Nanobody replacements against a bacterial PIN domain-containing protein

The target, a bacterial PIN domain-containing protein: MPGSVSGPAVLDASAVLAWLRAEPGAEVVETYLDAAVLSAVNLSEVYQKLAQRGVDADRTLRQLRTLGIRAEPVTAADAVTAATLWPATRAAGLSLGDRCCLALATRLDGPAITADTAWTALDVGVTVVPIR

The starting nanobody (VHH): QVQLQESGGGLVQAGGSLRLSCAASGRTFSRYIMGWFRQAPGKEREFVAAVLWSGALTYYADSVKGRFTISRDNAKNTVFLQMNSLKPEDTAVYYCAGSKADLLTDRPEEYEYWGKGTQVTVSS

Backbone model:
């Protein structure tokens, strides 16, 4: 809903990668980049994908930080929250990384931004914004 | 086929400025990484700058940081290189290039499309 004073947009790995690769929905991700956050687990996933392609992942992550995108650690509380999300997310196949993204969105009281439309049907206690 | 055409080159005195443009035809590059490379006589083509599809991220060679600015206008299918504080060492043919690579890259082999180049000559 417009006018929320809630916390920052929390990007999952799929949203970051879609933006970097100019996939469908990349323009939507662009609108959320100011002060966006990324769970350290999702950071790891992005780094892995970049490194697998032989790309300079360190440079890319420095550039994301320059834009104002910051990584957030996974806290013990986040880990527990991610575990409690399993019953609501298991049928849709959300990974631990996906649940850590949702846990961070819960802690920061912000929307979760994803390229995975399966998230929109889930009762996960945070606003989910699909990019396509 | 995609064609890239550079313009804006020329002769300029050291300390001066030039703005290069690269217009694309045959397809839109709004989804491409765009870059500038340069090649001086007897040297290998070297990376100058690159810009992400949206314009939000840029990357520069150390030799041009602070002096050159890459930008793009996706509505006009054009990429620019603003070159300030030019030095004789900047003398080269400048090439515009485009890539569907996942990320900003300084590796010329990652770029699929290349312009014909424009000469920049910086006199002392």
């Amino acid at each position: 809903m417009p006018g929320s004073v809630s916390g920052p947009a929390v990007l999952d790995a799929s949203a970051v990668l879609a933006w970097l690769r100019a996939e469908p929905g990349a323009e939507v991700v662009e609108t959320y980049l100011d002060a966006a956050v990324l769970s350290a687990v999702n950071l790891s996933e992005v780094y892995q994908k970049l490194a697998q392609r032989g790309v300079d992942a360190d440079r890319t992550l420095r550039q994301l930080r320059t834009l104002g995108i910051r990584a957030e650690p996974v806290t013990a509380a986040d880990a527990v929250t991610a575990a409690t999300l399993w019953p609501a997310t298991r049928a849709a196949g959300l990974s631990l990384g996906d649940r850590c993204c949702l846990a961070l969105a819960t802690r920061l009281d912000g929307p979760a931004i994803t390229a995975d439309t399966a998230w929109t049907a889930l009762d996960v206690g945070v606003t989910v914004v699909p990019i396509r | 086929q995609v064609q890239l055409q550079e313009s804006g080159g020329g002769l300029v005195q050291a300390g001066g400025s030039l703005r290069l443009s690269c217009a694309a035809s045959g397809r839109t590059f709004s989804r491409y990484i765009m870059g500038w490379f340069r090649q001086a006589p007897g040297k290998e083509r070297e990376f100058v700058a690159a810009v992400l599809w949206s314009g939000a991220l840029t990357y520069y060679a150390d030799s041009v940081k602070g002096r050159f600015t890459i930008s793009r206008d996706n509505a006009k299918n054009t990429v620019f290189l603003q070159m300030n504080s030019l030095k004789p060492e900047d003398t080269a043919v400048y090439y515009c290039a485009g890539s569907k690579a996942d990320l900003l890259t300084d590796r010329p082999e990652e770029y699929e499309y290349w312009g014909k180049g424009t000469q920049v000559t910086v006199s002392s």

Numbering runs sequentially along each chain, without an antibody scheme. The site is mostly helical. At the start, R31 in the binder's CDR1 meets target loop residues A22 and E23, along with E27. CDR2 gathers around target W19 and reaches E30, R59, Q63 and L67. In CDR3, D102 pairs with target R21 and R53, while L103 lies against a largely hydrophobic target patch that includes L20, L50 and V55.

All structures and binding effects here are computed predictions, not experimental measurements. Each mutant is made from the best design so far, the incumbent, and compared with it.

1. Problem: What do W53->L and L57->V do in CDR2? Solution: The mutant ranks lower, and the start remains the incumbent. W53 hydrogen-bonds to the backbone of target W19 and rests against W19, A22, A26 and E27, while L57 touches target W19, Q63 and L67. The mutant cannot be placed reliably, so its contacts are unknown. The smaller side chains may cover too little surface, but neither can be blamed alone.

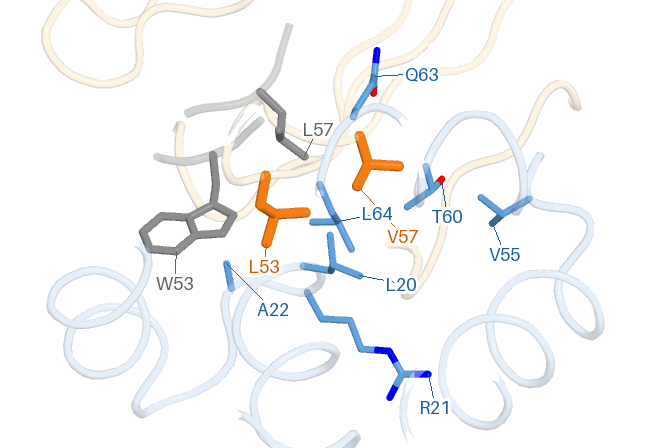
W53->L and L57->V with target L20, A22 and Q63; old side chains are gray, new ones orange and target residues blue. Here and below, any dashes link polar atoms that lie close in one sampled model; the text counts only contacts that most of the models share.

2. Problem: How does Y32->D in CDR1 fare? Solution: The predicted effect is positive, and this mutant becomes the incumbent. Neither the tyrosine nor the aspartate keeps a lasting contact with the target, so the contacts do not explain the gain.

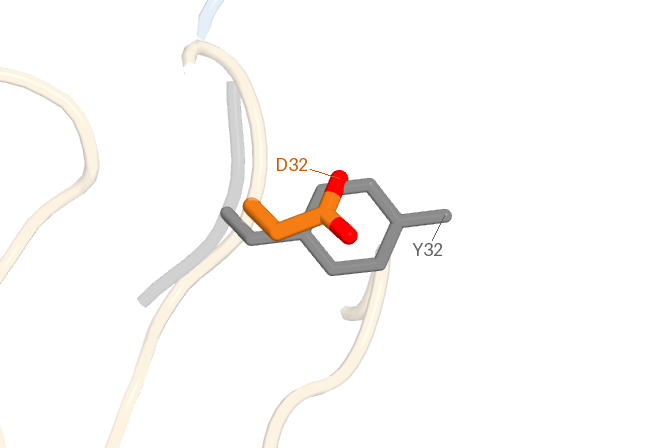
Y32->D, with no target residue near enough to draw.

3. Problem: What follows from T28->D in CDR1 together with L52->N in CDR2? Solution: The calculation favors the pair, and both are carried forward. Position 28 has no stable target contact before or after. L52 lay against target W19, which the polar asparagine only grazes, and binder S54 loses its hydrogen bond to target E30. These losses offer no evident reason for an improvement, and this mutant cannot separate the two replacements.

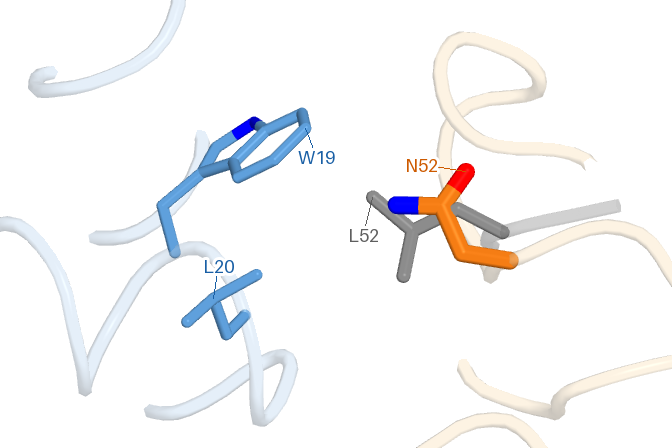
L52->N beside target W19 and L20.

4. Problem: How does CDR2 respond to L57->W with Y59->D? Solution: The mutant ranks far lower and is dropped. L57 touched target W19 and Q63, and the tryptophan adds L20, T60 and L67. Y59 lay along target R59 and hydrogen-bonded to it; the aspartate forms a salt bridge there and a hydrogen bond to target Q63. Binder S54 regains target E30, while binder A56 leaves target W19. The added contacts do not account for the result, though fitting a bulky ring or burying a charge may be costly.

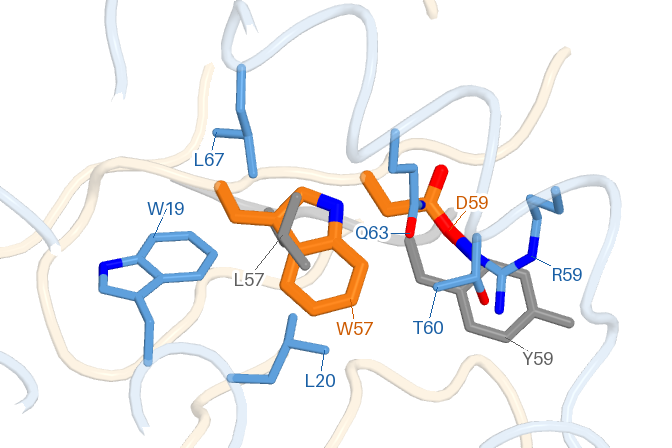
L57->W and Y59->D with target W19, R59, Q63 and L67.

5. Problem: What is the effect of L103->G in CDR3? Solution: It is predicted to be helpful and joins the incumbent. The leucine contacted target L20, L50, R53 and V55, whereas glycine just brushes L20 and T60. Elsewhere, the backbone of binder L104 gains a hydrogen bond to target R59, binder S54 bonds to target E30, and binder L57 reaches target L67. Having no side chain and more backbone freedom, glycine may let the loops settle better.

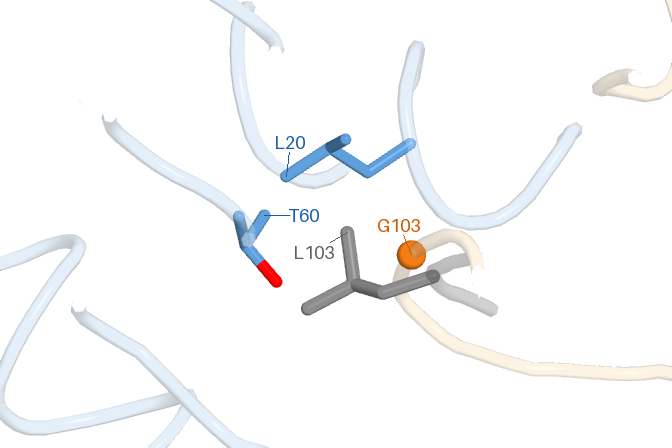
L103->G near target L20 and T60, with the old binder laid onto the new pose.

6. Problem: Where does R31->S in CDR1 rank? Solution: It ranks far below the incumbent, so R31 stays. The arginine hydrogen-bonds to the backbone of target A22 and E23, leans on A22 and forms a salt bridge with E27. Serine keeps only a glancing contact with A22. It is probably too short to reach the loop backbone, and it has no charge to offer the glutamate.

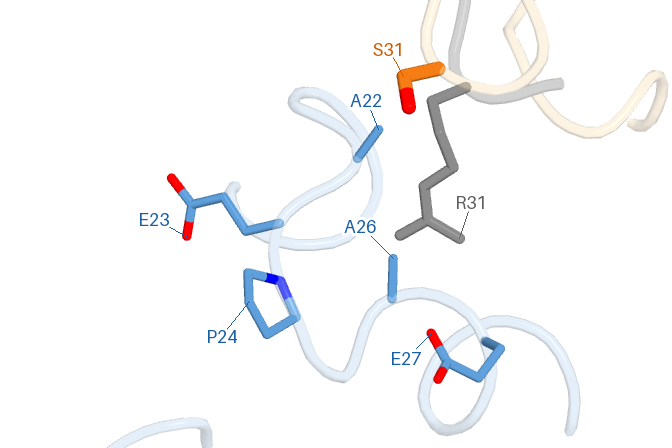
R31->S with target A22, E23 and E27.

7. Problem: What happens with A56->L in CDR2 and D102->N in CDR3? Solution: The mutant ranks higher and is the new incumbent. A56 touched only target W19, and leucine extends to E30 and L67. At binder position 102, asparagine gives up the salt bridges to target R21 and R53 and the contact with L50, keeps V55, and makes a backbone-to-backbone hydrogen bond with L20. Binder A101 also gains target A22, and the binder's L104 backbone bonds to target Q63. Fuller hydrophobic contact, a better seated CDR3 or both could be responsible.

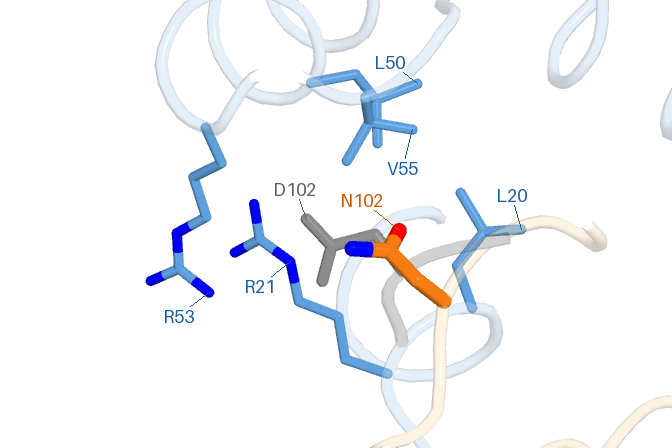
D102->N among target L20, R21, R53 and V55.

8. Problem: What comes of S54->T in CDR2 plus A101->T in CDR3? Solution: The predicted effect is strongly negative, and neither is kept. T54 touches target E30 without the serine's hydrogen bond, and T101 loses the alanine's hold on target R21 and A22. Binder L56 leaves target L67, and the CDR3 backbone bonds to target L20 and Q63 disappear. Threonine's branch close to the backbone may fit poorly at either position.

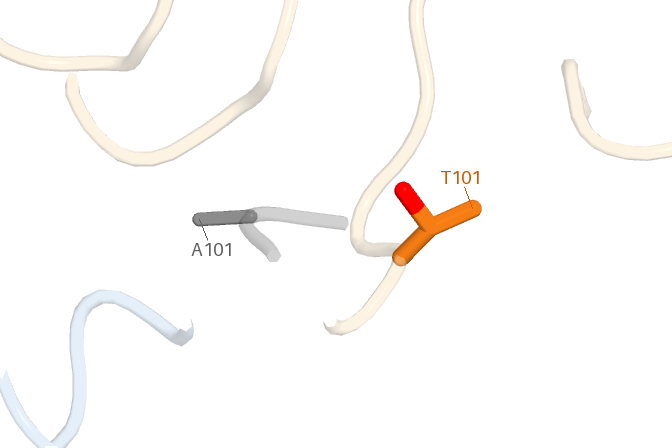
A101->T, with the old binder laid onto the new pose and no target residue close enough to draw.

9. Problem: How does W53->Q in CDR2 fare on its own? Solution: The calculation strongly disfavors it, and W53 is retained. The tryptophan spans target W19, A22, A26 and E27 and bonds to the W19 backbone; with glutamine, no dependable binding pose emerges. Glutamine can also donate a hydrogen bond, so the broad aromatic ring is probably what matters, consistent with the leucine in mutant 1.

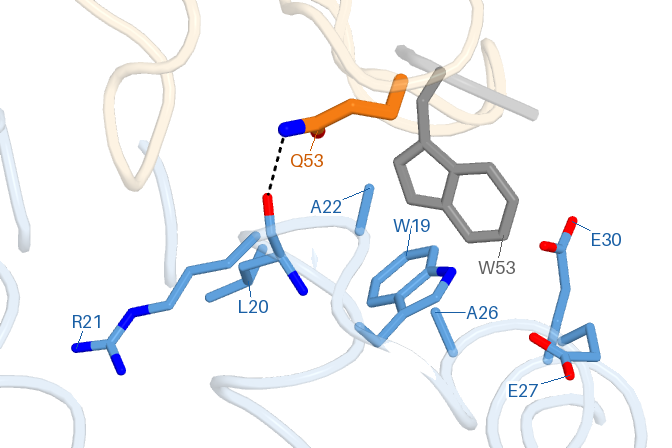
W53->Q with target W19, A22, A26 and E27.

10. Problem: What does N52->L, a return to the starting CDR2 residue, do? Solution: It is predicted to be very harmful, so N52 remains. Leucine restores close contact with target W19, but binder L56 loses target L67, binder A101 loses target A22, and binder N102 loses its backbone bond to target L20. This isolates a preference for asparagine in the incumbent, perhaps because its lighter touch on target W19 leaves room for the other contacts.

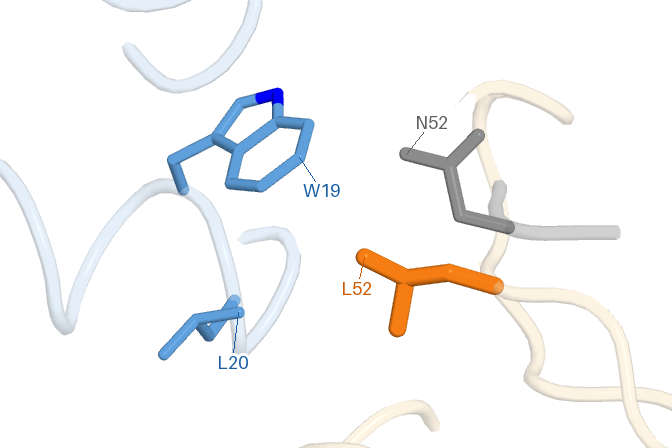
N52->L next to target W19 and L20.

11. Problem: How do A101->F and N102->L in CDR3 compare with the incumbent? Solution: The mutant ranks lower and is set aside. Phenylalanine touches target V55 in place of the alanine's R21 and A22. Leucine spreads over target L20, R21, L50, R53 and V55, but lacks the backbone bond to L20. The extra hydrophobic contact apparently does not make up for the altered seating of the loop.

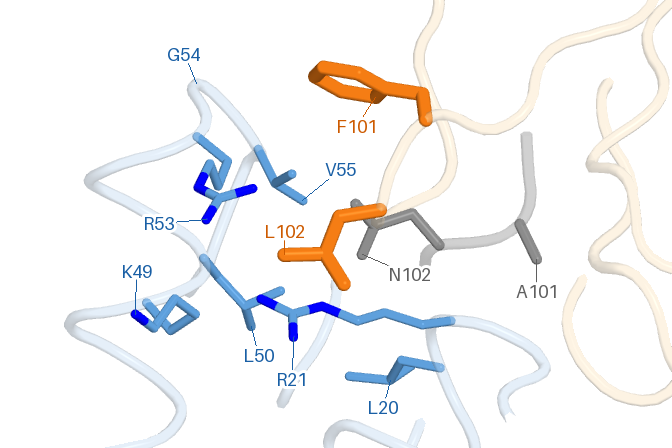
A101->F and N102->L with target L20, R21, L50, R53 and V55.

12. Problem: What results from L104->N in CDR3? Solution: A large negative effect is predicted, and L104 stays. The leucine rests on target Q63 and bonds to it through its own backbone, whereas asparagine bonds to the backbone of target G54. Binder T58 and Y59 pick up target Q63, and binder N102 touches target R21. However, binder A101 leaves target R21 and A22, and the backbone bond to target L20 is lost. The polar side chain may draw CDR3 out of place.

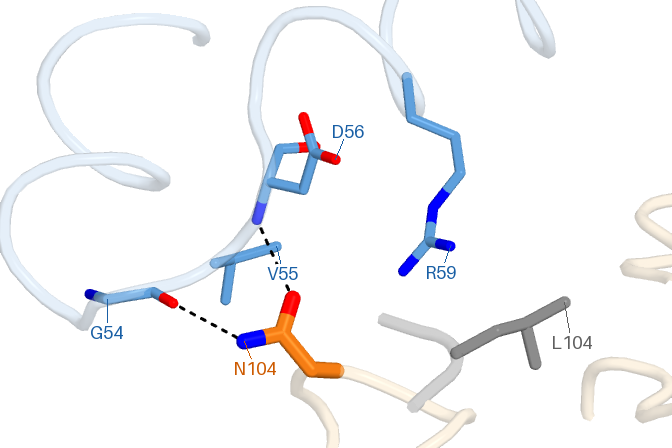
L104->N near target G54, V55 and R59, with the old binder laid onto the new pose.

13. Problem: How is D106->T in CDR3 judged? Solution: It is heavily disfavored by the calculation, and the incumbent stands. The aspartate forms a salt bridge with target R59, which neutral threonine scarcely reaches. Binder N102 gains a hydrogen bond to target R21, but CDR3 loses its contact with target A22 and its backbone bonds to L20 and Q63. The charge pair plausibly anchors the whole loop.

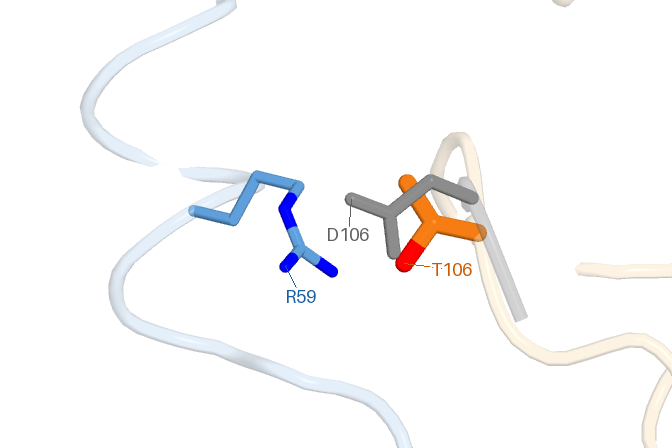
D106->T beside target R59.

14. Problem: What about L56->I with L57->G in CDR2? Solution: This mutant ranks much lower, so both leucines are kept. Isoleucine holds target W19 and E30 but misses L67. Glycine gives up target Q63 and only skims L67. Binder R31 also loses its hydrogen bond to target A22, and binder A101 loses contact with that residue. Uncovering the hydrophobic target L67 is a likely cost, to which either replacement could contribute.

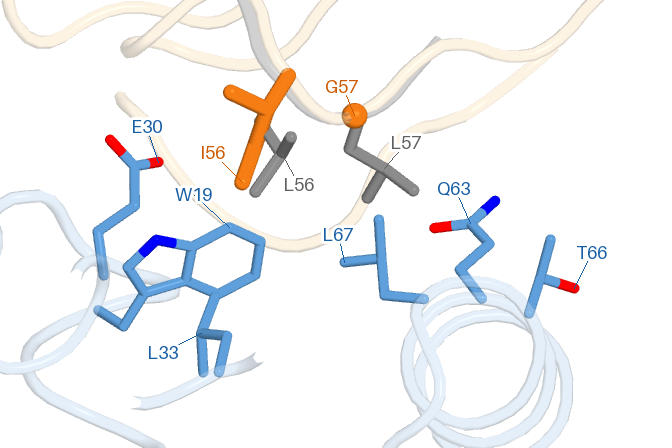
L56->I and L57->G with target W19, E30, Q63 and L67.

15. Problem: What does N102->M do in CDR3? Solution: The predicted effect is negative, and N102 remains. Methionine lies across target L20, R21, L50 and R53, but the backbone bond to L20 and the contact with V55 go. Binder A101 leaves target R21 and A22, and binder L104 loses its bond to target Q63. As in mutant 11, a hydrophobic side chain here seems to gain surface at the expense of backbone pairing.

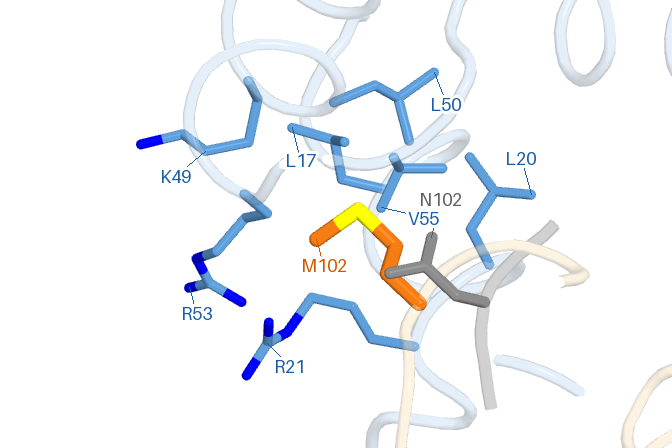
N102->M among target L20, R21, L50 and R53.

16. Problem: Where does A101->L in CDR3 rank? Solution: It ranks far lower and is not adopted. Alanine nestles against target R21 and A22, while leucine makes only faint contact with R53. Binder T58 gains a backbone bond to target Q63, but binder N102 loses its hold on target L20 and V55, and binder L104 its bond to target Q63. Together with the threonine and phenylalanine mutants, this suggests room for only a small side chain.

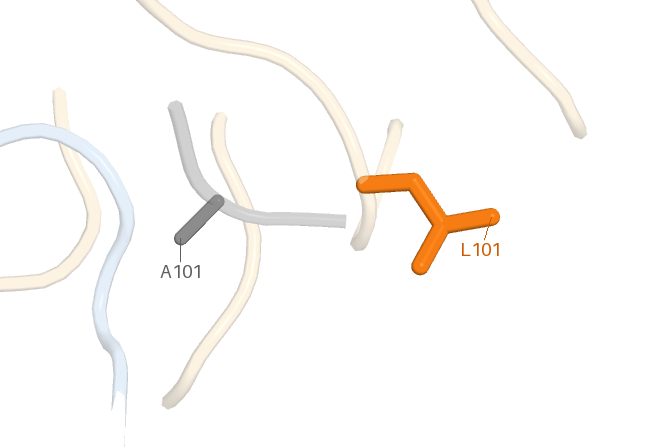
A101->L, with the old binder laid onto the new pose and no target residue within drawing range.

The best design is mutant 7, which carries T28->D, Y32->D, L52->N, A56->L, D102->N and L103->G. It ranks far higher than the start, and its interface is predicted with confidence.

Its sequence: QVQLQESGGGLVQAGGSLRLSCAASGRDFSRDIMGWFRQAPGKEREFVAAVNWSGLLTYYADSVKGRFTISRDNAKNTVFLQMNSLKPEDTAVYYCAGSKANGLTDRPEEYEYWGKGTQVTVSS

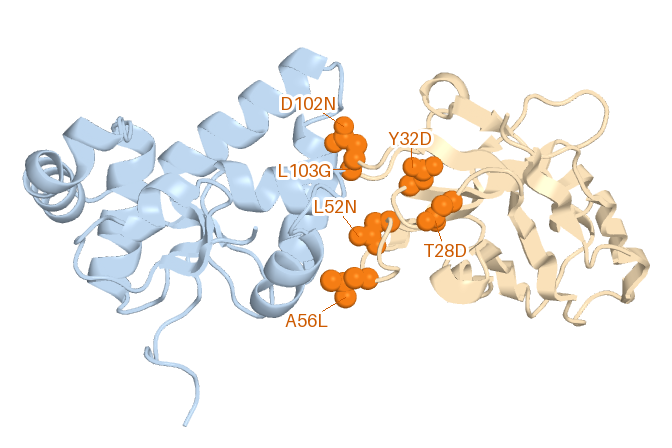
The final complex, with the target pale blue, the binder pale orange and side chains that differ from the start as orange spheres.

Against this target, the predictions favor a long, positive side chain at binder position 31, where arginine reaches target A22, E23 and E27, and a broad aromatic one at 53, where tryptophan meets target W19. They favor leucines at 56 and 57 to cover target W19, Q63 and L67, and asparagine over leucine at 52. Binder S54 bonds to target E30 and binder Y59 lies on target R59, though neither is tested alone. The binder's aspartates at 28 and 32 make no stable contact, and only D32 is shown to be favored by itself.

In CDR3, the predictions favor small A101, polar N102, glycine at 103, hydrophobic L104 and acidic D106. This combination gives backbone hydrogen bonds to target L20 and Q63 and a salt bridge to target R59. They disfavor shrinking binder R31 or W53, removing the charge at 106, putting asparagine at 104, and placing larger hydrophobic residues at 101 or 102, where even a wider contact ranks lower when the backbone pairing with target L20 is lost.